Mutations in a minibinder against a bacterial DUF2147 domain-containing protein

Target sequence: MFRTLLFLQLVALAVFAGDENVKGRWETFDDETGKAKSIIRLYVEKGELKGAVDSLLPWPGKSPDRVCEECSDERKGKPIRGMTVLWGMKSHGSSWEDGRILDPGNGKIYRCKLTISQDGKTLTVRGFIGFSLLGRSQQWKRVE

Starting binder, 63 residues: MKDIEEFIKNFNPEDVKDPKKRKKYSEKLEKLYEELKKIEDEEEREKLMAKSKEISEKLFKFV

The predicted pose of the binder on its target:
Amino acid sequence: MFRTLLFLQLVALAVFAGDENVKGRWETFDDETGKAKSIIRLYVEKGELKGAVDSLLPWPGKSPDRVCEECSDERKGKPIRGMTVLWGMKSHGSSWEDGRILDPGNGKIYRCKLTISQDGKTLTVRGFIGFSLLGRSQQWKRVE
Amino acid sequence: MKDIEEFIKNFNPEDVKDPKKRKKYSEKLEKLYEELKKIEDEEEREKLMAKSKEISEKLFKFV
Repeated sequence: MFRTLLFLQLVALAVFAGDENVKGRWETFDDETGKAKSIIRLYVEKGELKGAVDSLLPWPGKSPDRVCEECSDERKGKPIRGMTVLWGMKSHGSSWEDGRILDPGNGKIYRCKLTISQDGKTLTVRGFIGFSLLGRSQQWKRVE
Repeated sequence: MKDIEEFIKNFNPEDVKDPKKRKKYSEKLEKLYEELKKIEDEEEREKLMAKSKEISEKLFKFV
């Protein structure tokens, strides 16, 4: 009995540890300037890992209340702050795959995968077309 | 000239500043990816793939 309970706890911890590694708030950065752009909250809803814009950091010439003008679905004309921009991820060990990521600046949707660093503080986010070769990777940093 | 070669030749890096032009380029590149994969000459295919990769790295933006 005691050994069986310990085994079940280890299995449960492994499952939750996978989800807990990526959940939370993540800071994104402009690739050209290195300046912080936004805070993305990653969370699980109905077994799906999702990401929403928690906040938009100050940026010259850009309103914090800006909307997705070019989105082609129900997000059209909606504020980017609070918008779901990452969805459909499936867990695969230390990575999450088969997802989608939205560019809210133009409404383009890319395929997406995530890999978390061993220390849990860096998230590599790759948006791509096809099988990942044509794409762009960004490093998101966990918000303390 | 293959459509992918014309795309690469006509790509203007300054257009990345315009969100609508980025979207058009991204959609065009996505459609041309199948042509790119099917290029028979390995050296030519690798060269065009590398240029397409460089373009996608400038072109794709997220949050």

The site spans target strands bearing Asp103, Lys108, Tyr110 and Arg136, and loops bearing Glu70, Asn106, Ile129, Leu133 and Leu134. The binder meets it with helices 3 and 4 and its C-terminal tail. All structures and outcomes here are computed predictions, untested by experiment. Each mutant is built from and compared with the reference, the best design so far, initially the starting binder.

Mutant 1. Binder Phe60 to Arg alters a tail residue lying against target Tyr110, Phe128, Ile129 and Gly135, with a backbone hydrogen bond to Arg136. The calculation strongly disfavors it. No reliable complex emerges, probably because a charged side chain suits this largely nonpolar patch poorly.

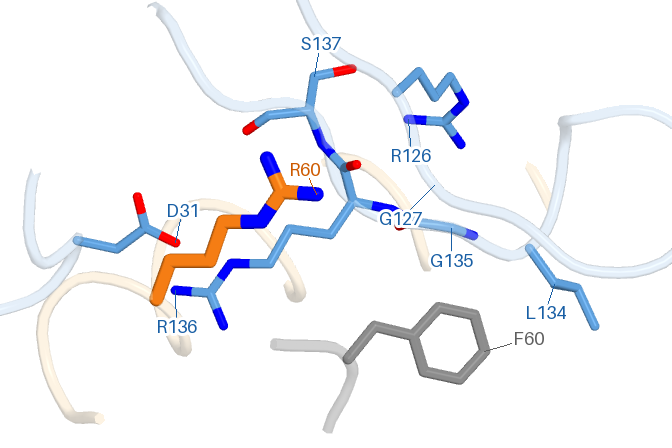
Phe60 to Arg, overlaid on the reference pose near target Gly127, Leu134 and Arg136, with the old side chain gray, the new one orange and target residues blue. Each close-up shows one of several predicted models, with close polar atoms joined by dashes; the text counts only contacts that most of the models share.

Mutant 2. Arg22 to Thr, in helix 3, removes a salt bridge to target Asp103. The modelled interaction is essentially unchanged. Thr22 hydrogen-bonds to target Asn106, while neighboring binder residues lose polar contacts with Asn106 and Glu70. The Asp103 bridge appears dispensable.

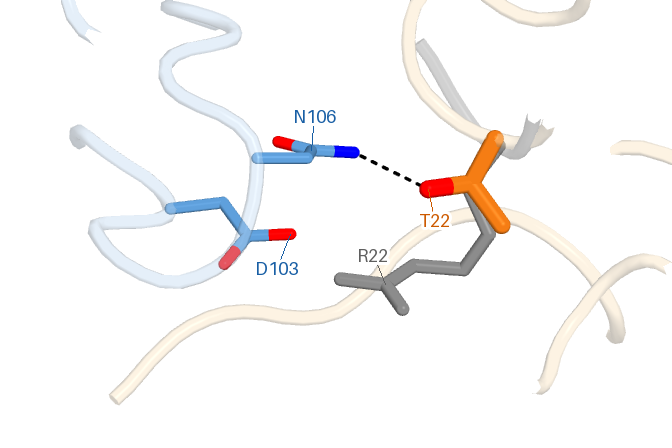
Arg22 to Thr, with target Asp103 and Asn106.

Mutant 3. Glu30 to Arg reverses the charge of a helix 3 residue that forms a salt bridge with target Lys108 and touches Ile129. The modelled interaction gets much weaker. The binder's placement becomes uncertain, plausibly because repulsion replaces attraction to Lys108.

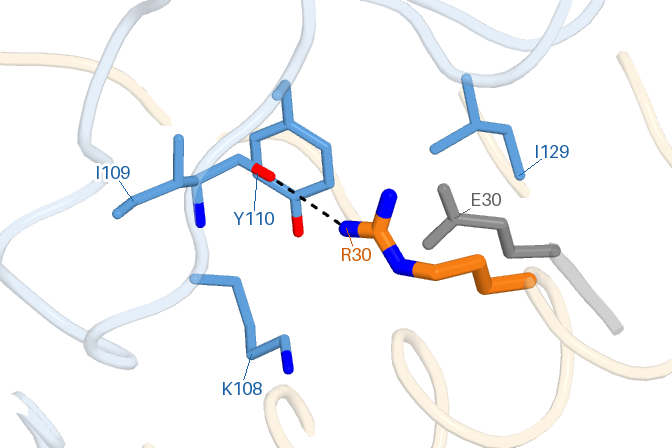
Glu30 to Arg, with target Lys108, Ile109, Tyr110 and Ile129.

Mutant 4. Glu30 to Trp puts a large aromatic ring in place of the same partner of target Lys108. This mutant is disfavored. Trp30 rests against target Lys108, Ile109, Tyr110 and Ile129 and hydrogen-bonds to Tyr110. That apparently cannot offset the lost salt bridge and changes elsewhere, including binder Arg22 approaching the like-charged target Arg136.

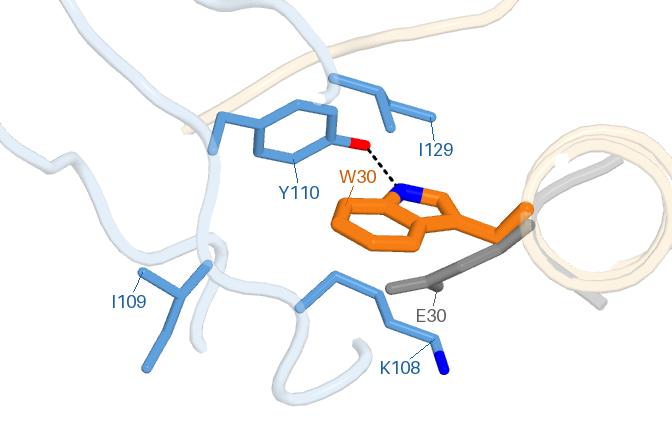
Glu30 to Trp, with the old binder overlaid on the new pose near target Lys108, Tyr110 and Ile129.

Mutant 5. Glu27 to Gln neutralizes a helix 3 residue resting against target Lys108. The calculation shows no clear preference. Gln27 only grazes Lys108, and binder Leu29 loses contact with target Ile129, suggesting that these contacts add little.

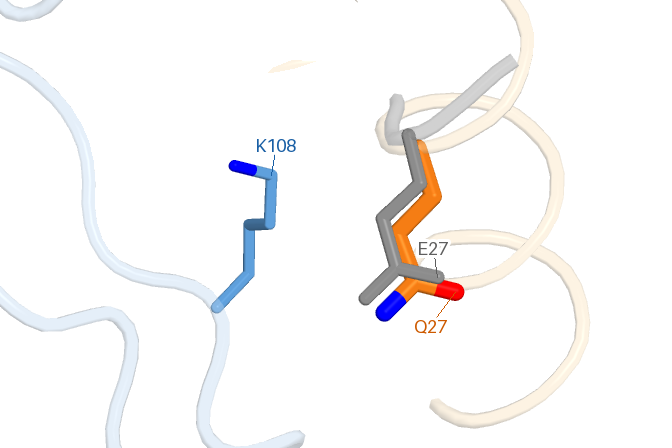
Glu27 to Gln, with target Lys108.

Mutant 6. Binder Lys37 to Ala shortens a helix 3 side chain that just brushes target Phe131. The modelled interaction stays about level. Ala37 has no consistent partner, and although contacts shift elsewhere, this position seems peripheral.

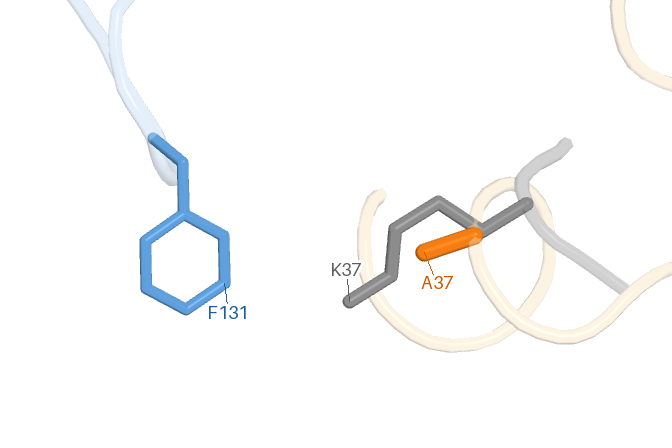
Binder Lys37 to Ala, with target Phe131.

Mutant 7. Glu30 to Met replaces the acid beside target Lys108 and Ile129 with a flexible, nonpolar chain. A weaker modelled interaction results. Met30 contacts target Lys108, Tyr110 and Ile129, and binder Glu27 takes over the salt bridge to Lys108. As with Trp, extra packing seems an inadequate substitute for negative charge at position 30.

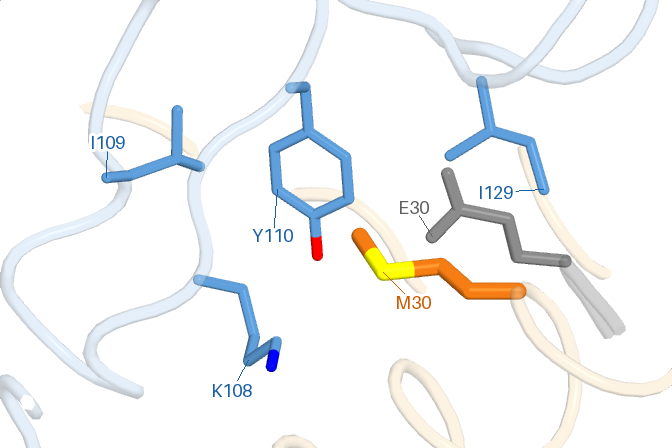
Glu30 to Met, with target Lys108, Ile109, Tyr110 and Ile129.

Mutant 8. Glu27 to Lys puts a positive charge on the residue that leans against target Lys108. The prediction hardly moves. Like Gln27, Lys27 makes only glancing contact, so it can probably keep its charge away from Lys108.

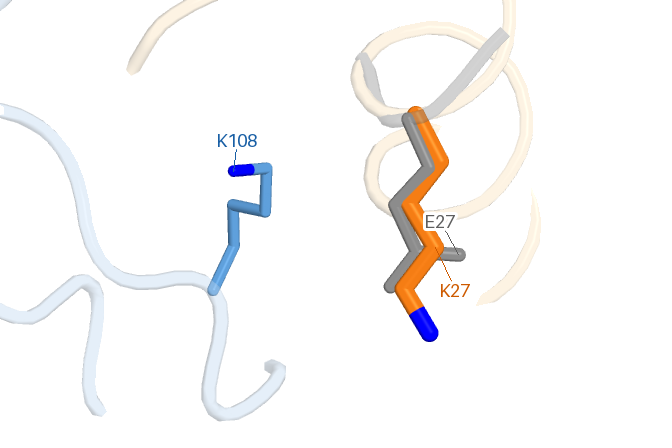
Glu27 to Lys, with target Lys108.

Mutant 9. Ser26 to Glu enlarges a helix 3 residue that touches target Lys108 and hydrogen-bonds to Tyr110. The mutation is heavily disfavored. The model finds no dependable binding arrangement, perhaps because a long, charged side chain cannot fit here, even with Lys108 nearby.

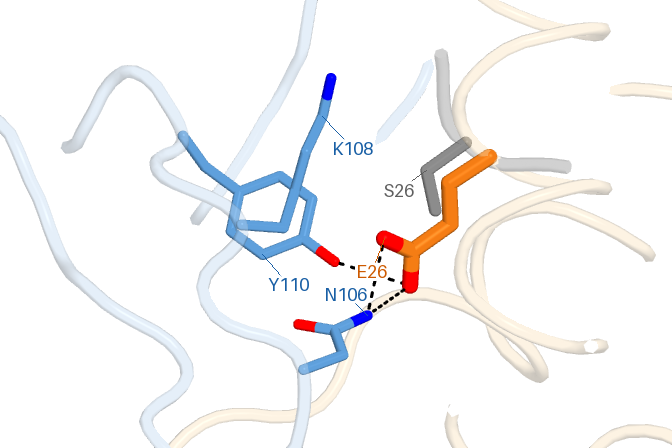
Ser26 to Glu, with target Asn106, Lys108 and Tyr110.

Mutant 10. Arg22 to Gln substitutes a neutral amide for the salt-bridge partner of target Asp103. The modelled interaction weakens sharply. No well-defined complex is predicted. Since Thr also gives up the bridge and is tolerated, the contacts do not explain this result.

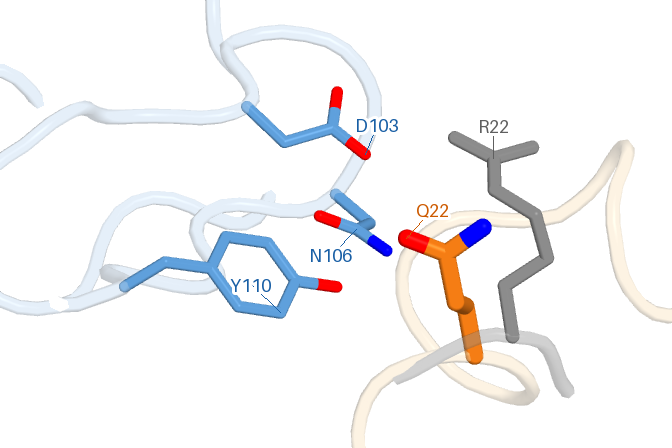
Arg22 to Gln, overlaid on the reference pose near target Asp103, Asn106 and Tyr110.

Mutant 11. Pro19 to His changes a helix 3 residue whose backbone hydrogen-bonds to target Asn106. The calculation disfavors the change. His19 merely skims target Lys62, Gly105 and Asn106, and binder Lys20 loses its salt bridge to target Glu70. Proline's rigidity may help position this end of the helix.

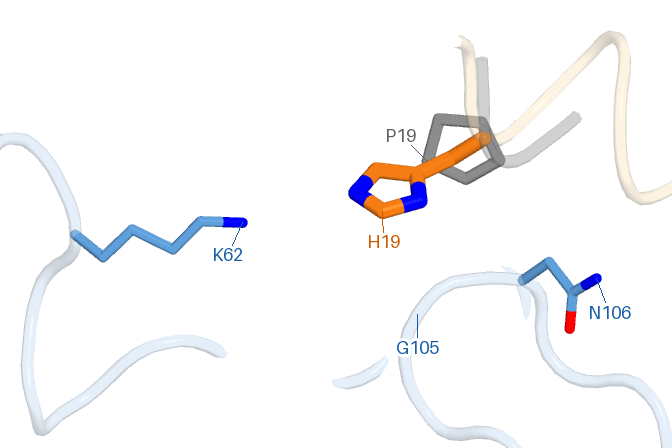
Pro19 to His, with target Lys62, Gly105 and Asn106.

Mutant 12. Leu29 to Gln introduces a polar group where helix 3 meets target Ile129 and Leu134. The modelled interaction gets weaker. Gln29 keeps Ile129 but loses Leu134, and an amide is probably a poor match for these hydrocarbon side chains.

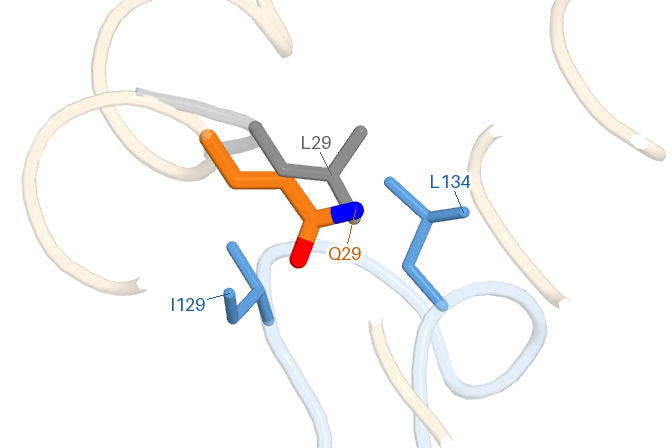
Leu29 to Gln, with target Ile129 and Leu134.

Mutant 13. Ser26 to Ala removes the hydroxyl that hydrogen-bonds to target Tyr110, beside Lys108. The calculation favors this mutant, which becomes the reference. Ala26 still sits against Lys108. Together with the Glu result, this suggests that small size matters more than the hydrogen bond; alanine also tends to stabilize helices.

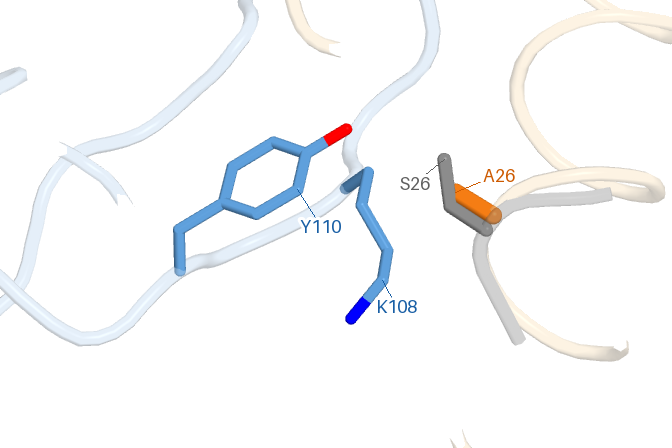
Ser26 to Ala, with target Lys108 and Tyr110.

Mutant 14. Lys53 to Ala trims a helix 4 side chain lying on target Leu133 and Leu134. The modelled interaction gets stronger, and the mutation is carried forward with Ala26. Ala53 contacts target Leu133, Leu134 and Gly135 only lightly, while binder Met49 now reaches Leu134. Removing a long, charged chain may let the helix settle against this hydrophobic loop.

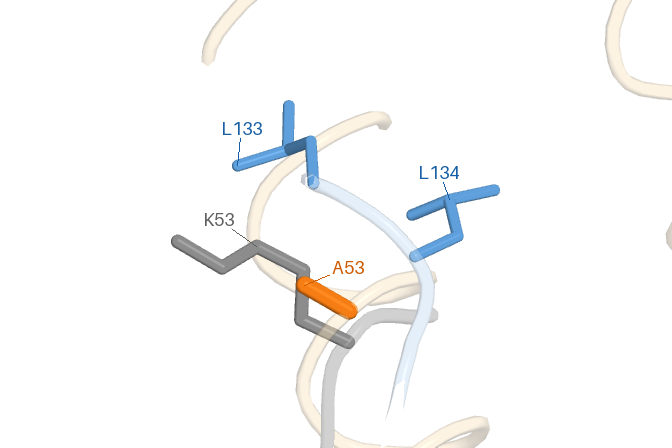
Lys53 to Ala, with target Leu133 and Leu134.

Mutant 15. Ser56 to Leu, in helix 4, replaces a residue that touches target Leu134 and Gly135 and hydrogen-bonds to the Gly135 backbone. This mutation is favored and joins Ala26 and Ala53 in the reference. Leu56 gives up the hydrogen bond but extends its packing to target Tyr110 and Ile129, likely filling nonpolar space that serine leaves open. Elsewhere, binder Lys23 gains a hydrogen bond to target Ser72 and loses one to Asn106.

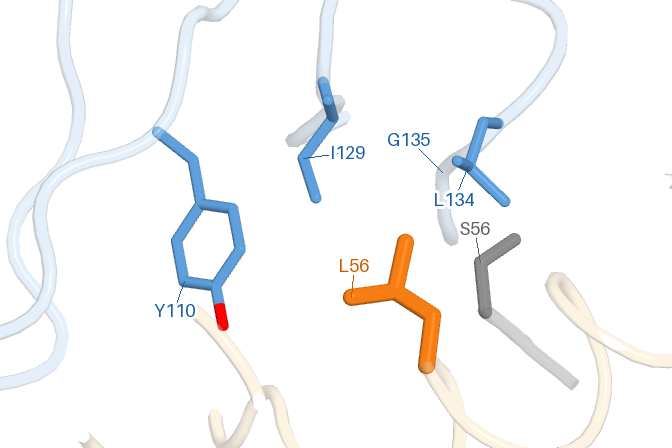
Ser56 to Leu, with target Tyr110, Ile129, Leu134 and Gly135.

Mutant 16. Lys23 to Asp changes a helix 3 residue that hydrogen-bonds to target Ser72 and the Glu70 backbone and lies against Asn106. The modelled interaction becomes far weaker. The binder has no convincing placement; aspartate probably lacks the reach and donor group for these bonds and may repel Glu70.

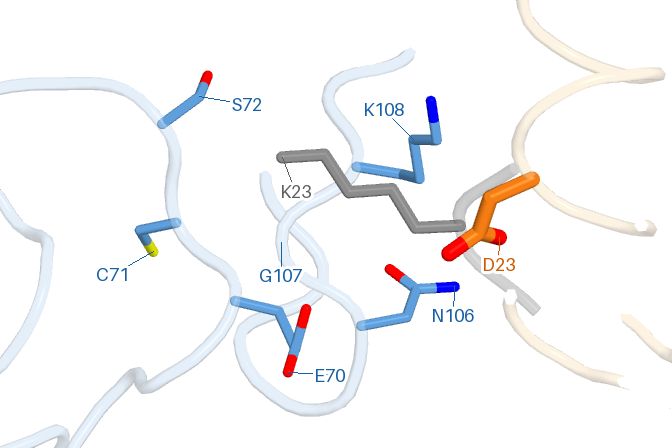
Lys23 to Asp, with target Glu70, Ser72 and Asn106.

Mutant 17. Glu30 to Arg is repeated in the updated reference, where Glu30 still pairs with target Lys108 and touches Ile129. It is again strongly disfavored. This time a complex is modelled, with Arg30 hydrogen-bonded to the target Ile109 backbone and binder Glu27 bridging to Lys108. Neither contact appears to compensate for reversing the charge.

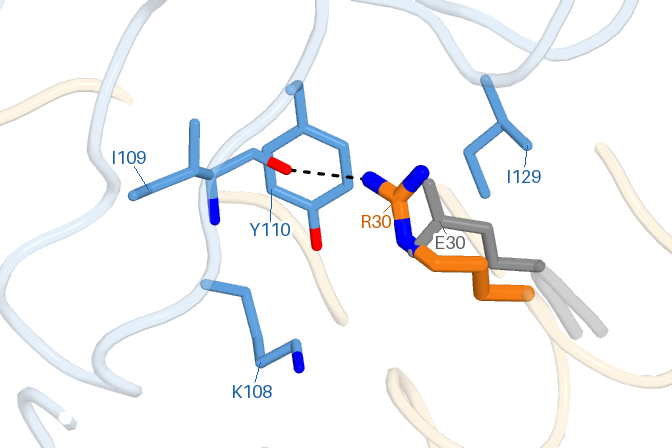
Glu30 to Arg, with target Lys108, Ile109, Tyr110 and Ile129.

The best design overall is mutant 15, combining Ser26 to Ala, Lys53 to Ala and Ser56 to Leu. Its interface is confidently predicted, and the calculation favors it greatly over the starting binder.

Final sequence: MKDIEEFIKNFNPEDVKDPKKRKKYAEKLEKLYEELKKIEDEEEREKLMAKSAEILEKLFKFV

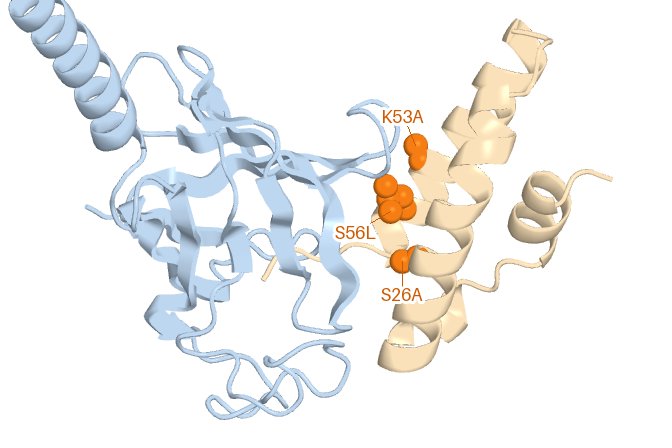
The final complex, with the target pale blue, the binder pale orange and side chains that differ from the start as orange spheres.

For this target, the predictions favor nonpolar binder side chains over the patch around Tyr110, Ile129 and Leu134: Leu29, Leu56 and Phe60, with small alanines at 26 and 53. Binder Phe62 and Val63 extend the nonpolar contact toward target Ile101, Trp140 and Ile40, although neither is varied here. Around this core, the predictions favor Glu30 opposite target Lys108, Lys23 reaching the Glu70 loop and Pro19 beside Asn106. Binder positions 27 and 37 tolerate the changes tried, while 22 accepts Arg or Thr but not Gln. The calculation disfavors a long acidic side chain at 26, polar or charged replacements at 29 and 60, an acid at 23, and trading the negative charge at 30 for bulk or positive charge.